The target is a eukaryotic L-dopachrome isomerase.

Target sequence: MPYCRIETNVAADKVTPQMAEELGKLVAKTTGKPLSYCAGAIVPGVPMSFGGDAATPCAQAVLMSIGCLGGDLNKRHSKAIADFTNKTLGVAPDRMYIQFVDAAGSNVGFNGNTF

Starting binder sequence: NKKSFLSDEEKEELLKKVKAKGMGKEEKKEILKKVLFPGFPDNLENGELESDYTEENVEAWFDEDDEVELKEVGITKEEMLDFLIEQYEKKASQ

A model of the two together, with the target as the first chain:
Amino acid sequence: MPYCRIETNVAADKVTPQMAEELGKLVAKTTGKPLSYCAGAIVPGVPMSFGGDAATPCAQAVLMSIGCLGGDLNKRHSKAIADFTNKTLGVAPDRMYIQFVDAAGSNVGFNGNTF
Amino acid sequence: NKKSFLSDEEKEELLKKVKAKGMGKEEKKEILKKVLFPGFPDNLENGELESDYTEENVEAWFDEDDEVELKEVGITKEEMLDFLIEQYEKKASQ
């Protein structure tokens, strides 16, 4: 159920499928959800600016989850995602936003049904 | 909300404590759970199916840094994995 998508202006040749796998593991670890339900995606090469600067690495992320979001939980997720993005993509923590989307199970489709 | 966020300073202080002489393995594992796997207890509040917390799924939470930290304090990955699964089983039975 949890899905994290990171869009970035970092070039595509610096992003590998293994990095997306590591993102999925990070999502599982910070949410406590089974890895088999977690997804991670990294979309590189996006024309993107932050603070009027389109050349310095920056990113925008979304973490969708059925529960396990809110309050101090989101602070933990924010740090985990920012640290991962900094280490993996070279994006400074103050050059990305992270949106948290707490979804109702009925609004998440899977395997021809909802949760 | 439960206290689910540890600052970097708090994490370092706890890891220092775990490395100190005289702490038993069970106490070490409780602290390591807080530091390395902070999402674990919170996830059970969402009604996750017990079968989804298989050894394989819990093992997937371990990264290379976790394995290094465990090794430094005399806790094997297998011991920590068994501990986490046991904690899940206790909570699921409540």

Every structure and outcome below reflects how a prediction model sees the interface, and none comes from an experiment.

The starting binder is the first reference, and its first mutant combines G39H and N57V. Helical Gly39 lies lightly against target residues 29–32 and Arg76, while Asn57 touches the target's Pro34 and hydrogen-bonds to Ser36. The pair is predicted to destabilize the complex and is dropped. No reliable binding mode emerges; histidine may crowd a close approach, and valine cannot make the amide's hydrogen bonds.

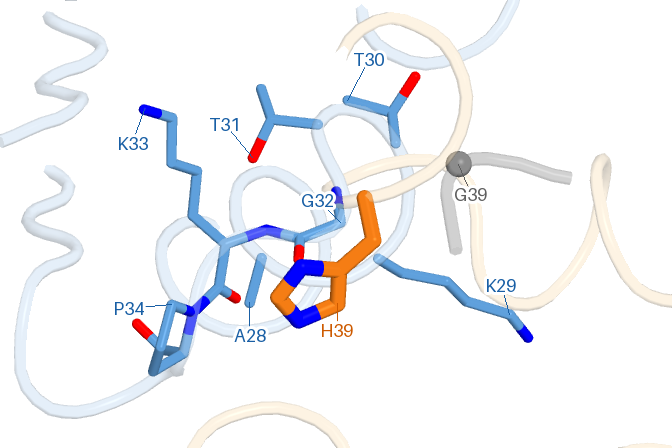
G39H overlaid on the earlier pose near target residues Ala28 to Pro34, with the old side chain gray, the new one orange and the target blue. The close-ups each come from a single predicted structure, whose polar contacts are dashed; the text goes by what most predictions agree on, which may be fewer bonds.

N46W replaces a helical residue that skims the target's Lys33 and Ile66 to Cys68, and N57Y replaces the partner of target Ser36. The predicted effect is destabilizing, so the reference stands. The pose is again uncertain. Both mutants so far remove Asn57, which suggests that its small polar side chain matters, although neither isolates it.

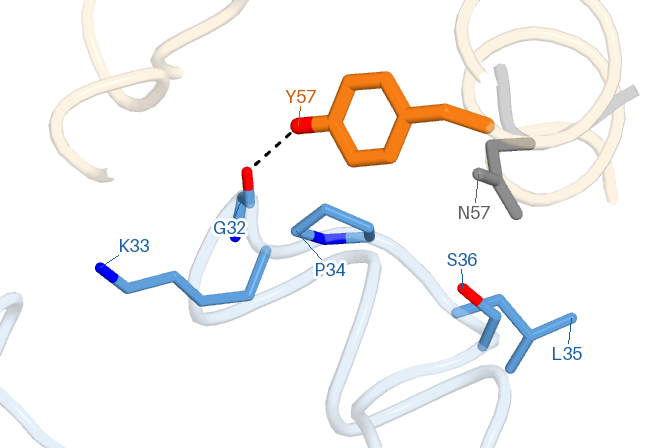
N57Y beside the target's Pro34, Leu35 and Ser36.

S4A alters a loop serine that hydrogen-bonds to the target's Arg76 through both backbone and side chain. This mutation is predicted to stabilize the complex, and the mutant becomes the reference. Ala4 keeps the backbone bond and meets target Asp72 and Leu73. A methyl group may suit the neighboring leucine better than a hydroxyl does.

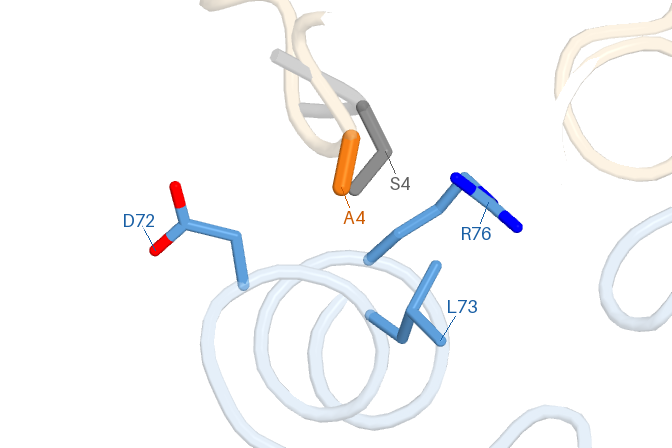
S4A with the target's Asp72, Leu73 and Arg76.

E50D and S51G shrink adjacent loop residues. Glu50 forms a salt bridge with the target's Lys33 and rests on Pro34 and Tyr37, while Ser51 grazes Tyr37. Predicted stability rises, and both are carried forward. Asp50 keeps the bridge and reaches target Met1, Gly51 makes only light contact, and the binder's Asn57 sits more closely against target Ser36. A shorter acid and a more flexible neighbor may help the loop settle.

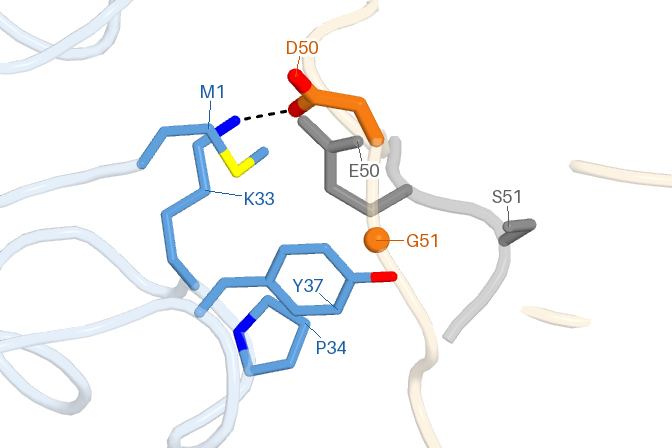
E50D and S51G among the target's Met1, Lys33, Pro34 and Tyr37.

A4P and L36I change two marginal contacts: Ala4 only brushes the target's Asp72 in the current model, as helical Leu36 does Lys29. The mutant is predicted to destabilize the complex severely and is discarded. It has no dependable pose. Proline restricts the backbone and β-branched isoleucine is less comfortable in a helix, so either could distort the binder.

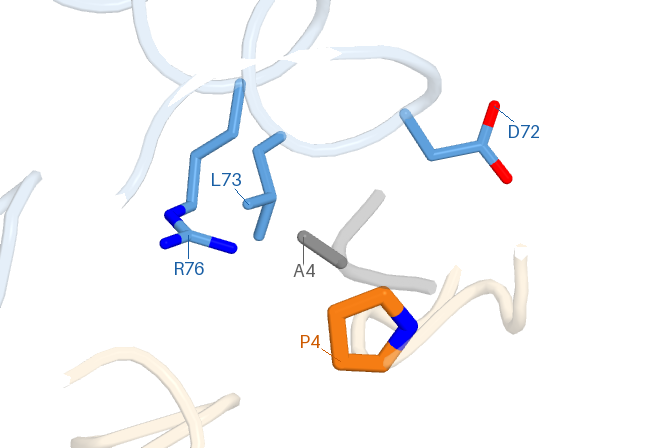
A4P overlaid on the earlier pose near the target's Asp72, Leu73 and Arg76.

A4G removes the methyl group near target Asp72, while E69N changes a helical residue away from the interface. Together they are predicted to destabilize the complex and are not kept. Neither new residue holds a contact, and the binder's Asp42 leaves target Leu73, although its Asn43 gains Cys68. Glycine may leave the N-terminal loop too mobile.

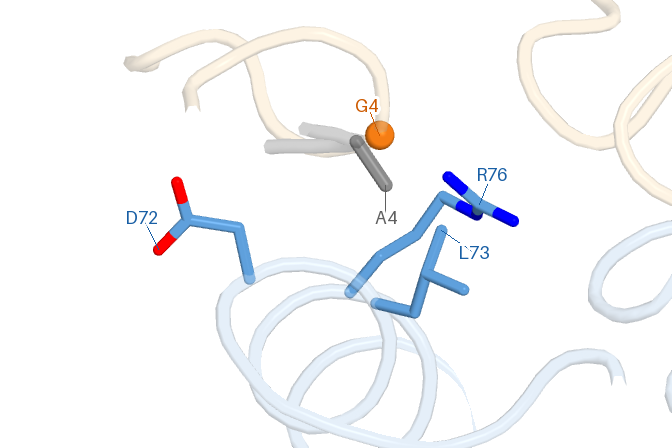
A4G near the target's Asp72, Leu73 and Arg76.

F5Y and E48N fall in separate loops. Phe5 lies against the target's Lys75, Arg76 and Lys79. Glu48 bonds to Lys33 through its backbone, touches Gly67 and hydrogen-bonds to the Cys68 backbone. The prediction is a more stable complex, making this the new reference. Tyr5 trades Lys79 for Asp72, and Asn48 keeps only the Lys33 bond. Elsewhere the binder's Asp50 gains target Phe115 and its Asn57 gains a backbone bond to Leu35, while its Asp42 loses a salt bridge to Arg76. A better-seated loop could explain the gain, but the two contributions cannot be separated.

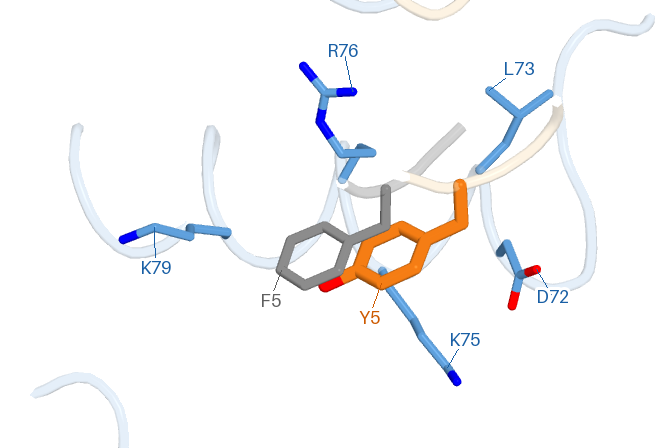
F5Y with the target's Asp72, Lys75, Arg76 and Lys79.

K29L changes the binder's own Lys29, a helical residue with no lasting target contact, and N48D charges the residue whose backbone bonds to target Lys33. A large destabilization is predicted, and both are rejected. Asp48 forms a salt bridge with Lys33 and a few contacts appear elsewhere. However, the binder's Asn43 loses its hydrogen bonds to the target backbone at Thr31 and Gly32, and its Asp42 leaves Leu73.

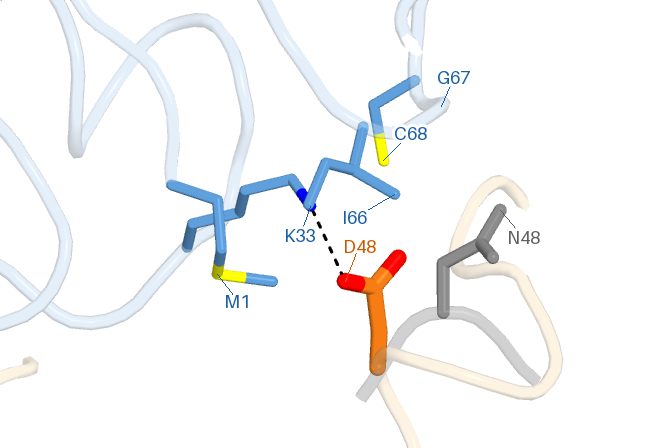
N48D near the target's Lys33 and Ile66 to Cys68.

N48D, at the same Lys33 contact, is next paired with A92I, in the C-terminal helix away from the target. This mutant is also predicted to destabilize the complex strongly and is set aside. Ile92 touches nothing on the target, while the same salt bridge appears and the same bonds from Asn43 vanish. The repetition implicates Asp48, which may pull the neighboring helix out of position. A new salt bridge can cost more than it provides.

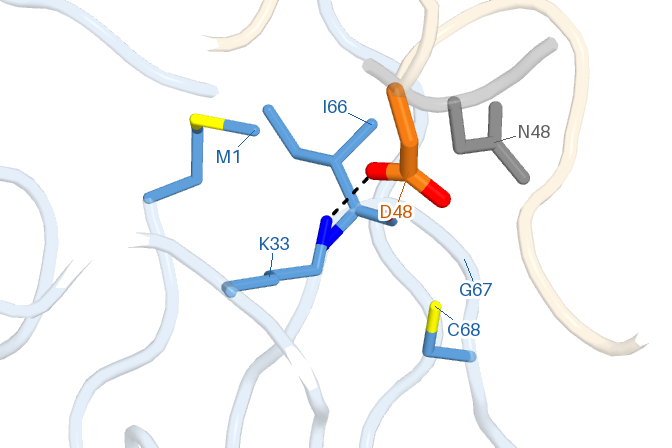
N48D with the target's Met1, Lys33 and Cys68.

A4S and D50E restore two starting residues. Ala4 lightly touches the target's Asp72 and Leu73, while Asp50 bridges to Lys33 and contacts Met1 and Phe115. Predicted stability falls sharply, so the reference is retained. The model cannot place this mutant with confidence, a result consistent with the earlier gains from smaller side chains at these sites.

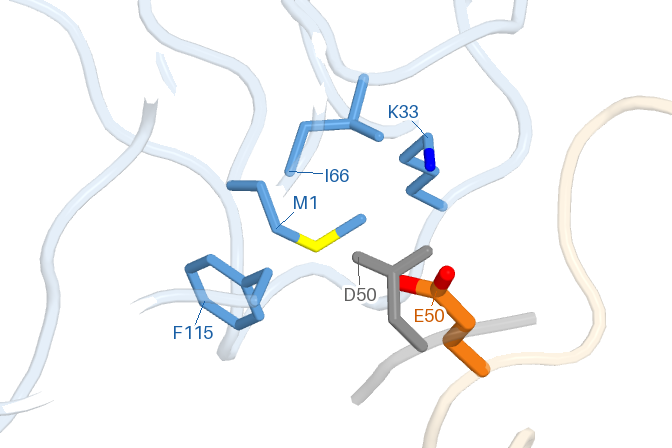
D50E among the target's Met1, Lys33, Ile66 and Phe115.

D8A removes a helical residue's salt bridge to target Lys79, and D42E lengthens an acid resting on target Leu73. The pair is predicted to destabilize the complex greatly and goes no further. Ala8 makes no contact, Glu42 scarcely reaches Leu73, and binder residues 37, 48 and 50 each lose an interaction. The missing bridge or the longer acid may shift the whole binder.

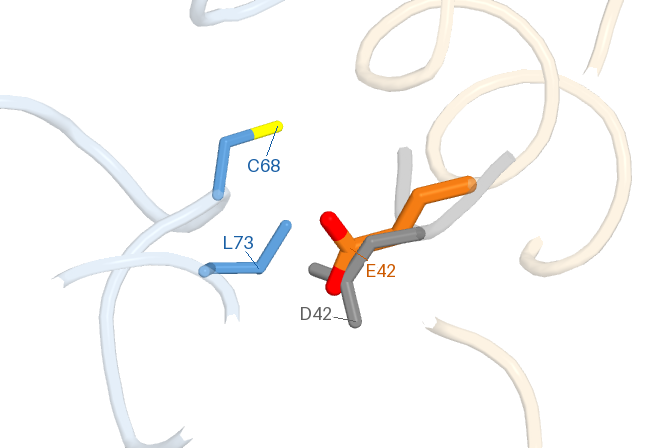
D42E beside the target's Cys68 and Leu73.

D42M replaces the same Leu73 contact, while G51Y adds a ring where glycine skims the target's Met1, Pro34 and Tyr37. The result is a large predicted destabilization, and neither is kept. No trustworthy pose is available to explain it, though tyrosine may be too bulky for this loop.

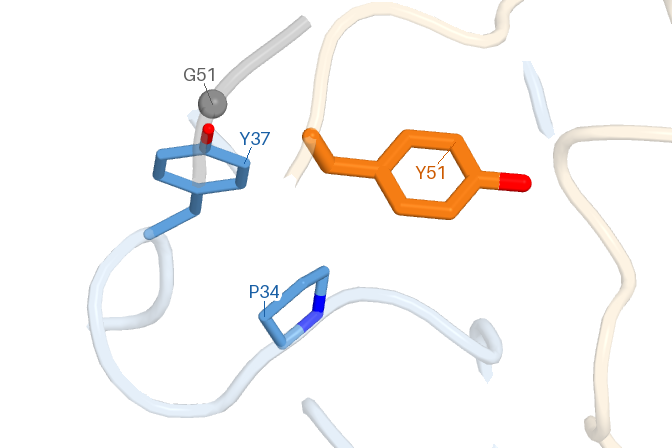
G51Y next to the target's Pro34 and Tyr37.

A4K puts a long cationic side chain near target Asp72 and Leu73, and V35H changes a helical residue whose backbone bonds to target Arg76. The complex is predicted to be far less stable, leaving the reference unchanged. Lys4 finds no partner, His35 only grazes Arg76, and the binder's Asn48 loses its bond to target Lys33. The nearby aspartate is apparently not enough to make lysine useful.

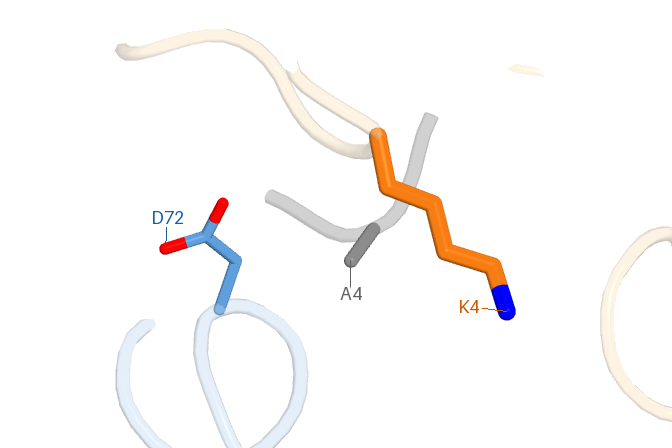
A4K near the target's Asp72.

V58I adds one carbon to a helical residue that does not contact the target. It is predicted to destabilize the complex and is dropped. Ile58 also makes no contact, yet binder residues 48, 50 and 57 lose interactions with target Lys33, Phe115 and Leu35, respectively. Binder Asp42 regains its Arg76 bridge and Asn48 meets Cys68. The effect is probably indirect, through altered packing within the binder.

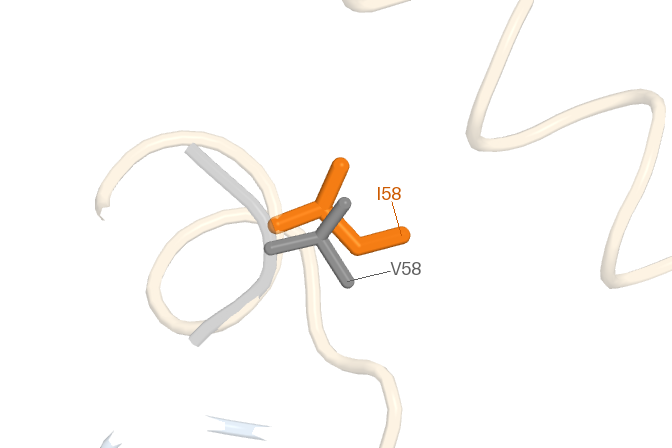
V58I, with no target residue close enough to draw.

P41A and A92I both change helical positions without persistent target contacts. They are predicted to stabilize the complex, and both enter the reference. Neither new residue reaches the target, and the binder's Asn57 loses its backbone bond to Leu35, so contacts do not explain the gain. Alanine may regularize the helix at position 41. The tolerance of Ile92 here strengthens the case against Asp48.

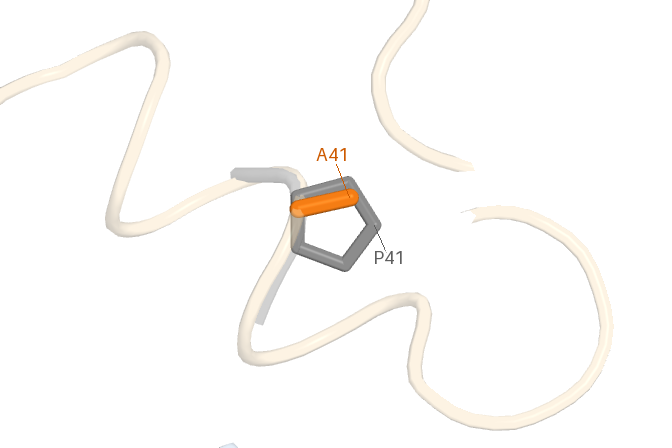
P41A, with no target residue within drawing range.

D42Y replaces an acid now lying against the target's Cys68 and Leu73, and D66Q neutralizes a helical residue bridged to target Lys29. Destabilization is predicted, and the reference stays. Tyr42 keeps the same neighbors, but Gln66 makes only faint contact with Lys29, and the binder's Tyr53 loses its bond to the target's Gly32 backbone. The missing charge pair is a plausible cause.

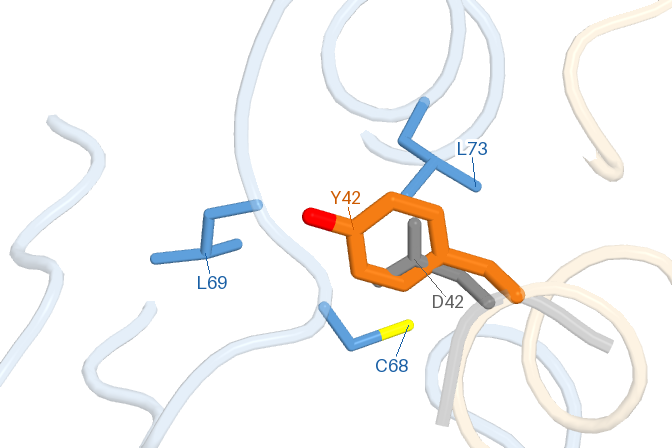
D42Y with the target's Cys68, Leu69 and Leu73.

G39P changes the glycine that skims target residues 30–32, Cys68 and Leu73. Y53K replaces a loop tyrosine that rests on target Pro34 and bonds to the Gly32 backbone. This mutant is predicted to destabilize the complex substantially and is discarded. Pro39 contacts Thr30, Thr31 and Arg76, and Lys53 keeps Pro34 but not the hydrogen bond. Binder residues 42, 48 and 52 also lose interactions. Proline may wedge the surfaces apart, and lysine is probably a poor substitute for the phenol.

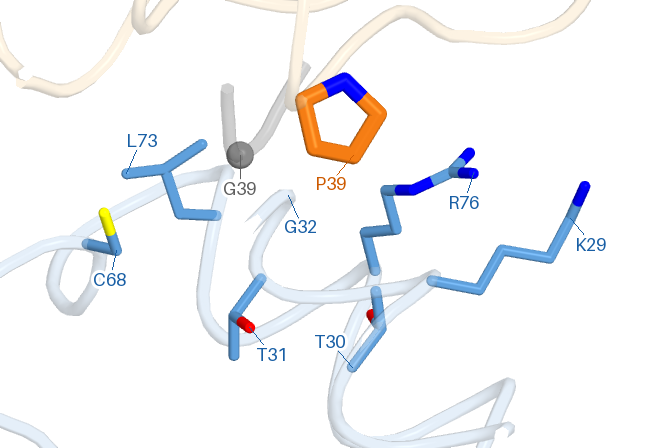
G39P against the target's Thr30, Thr31, Gly32 and Arg76.

Y5L changes a residue now touching target Asp72 and Leu73. W61F shrinks a helical tryptophan that covers target Ala28, Lys29, Gly32 and Lys33 and hydrogen-bonds to the backbone of Ala28 and Lys33. The pair is predicted to destabilize the complex and is not adopted. Leu5 keeps both neighbors, whereas Phe61 loses both hydrogen bonds, although its backbone gains one to Lys29.

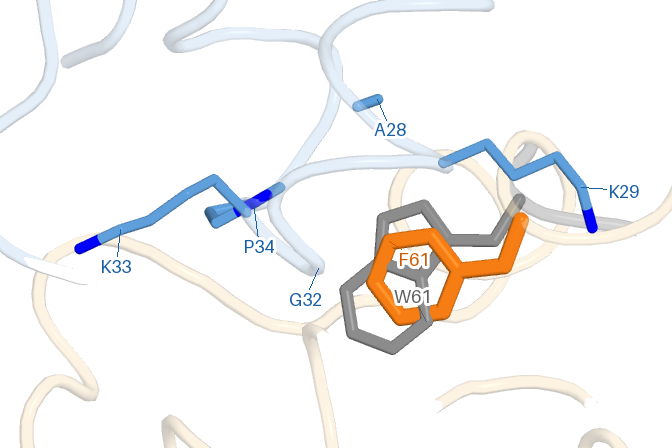
W61F, in the double mutant, beside the target's Ala28, Lys29, Gly32 and Lys33.

W61F alone changes the same contacts with Tyr5 in place. It too is predicted to destabilize the complex, so tryptophan stays. Phe61 still touches target Ala28, Gly32 and Lys33 but loses Lys29 and the hydrogen bonds. The site probably needs the larger indole ring and its NH donor.

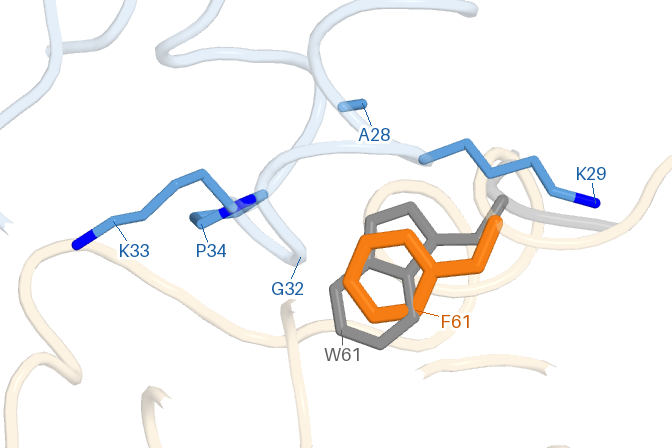
W61F, as a single mutation, beside the target's Ala28, Lys29, Gly32 and Lys33.

The best design carries S4A, F5Y, P41A, E48N, E50D, S51G and A92I. Its modelled interface is confident, and its complex is predicted to be much more stable than the starting one.

Final binder sequence: NKKAYLSDEEKEELLKKVKAKGMGKEEKKEILKKVLFPGFADNLENGNLDGDYTEENVEAWFDEDDEVELKEVGITKEEMLDFLIEQYEKKISQ

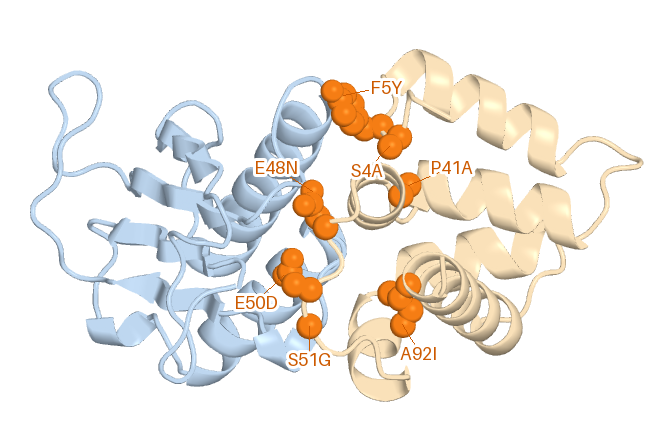
The final complex, with the target pale blue, the binder pale orange and the side chains that differ from the start as orange spheres.

The predictions favor a binder that grips target residues 28–37 with hydrogen bonds, many to the backbone. The binder's Trp61 bonds to Ala28 and Lys33, Asn43 to Thr31 and Gly32, Tyr53 to Gly32, Asn57 to Ser36 and Asp52 to Tyr37. Short acids complement the target's lysines, with Asp50 at Lys33 and Asp63 and Asp66 at Lys29. A second patch, around target Cys68, Asp72, Leu73 and Arg76, is met by the binder's Tyr5, Pro38 and Asp42.

Single mutations support alanine at binder position 4, valine at 58 and tryptophan at 61. Paired mutations suggest, less firmly, keeping glycine at 39 and 51, asparagine at 48 and 57, and aspartate at 8 and 42. The predictions disfavor bulk where the chains approach closely, the loss of donors to the target backbone, and an extra salt bridge at position 48 that comes at the expense of existing hydrogen bonds.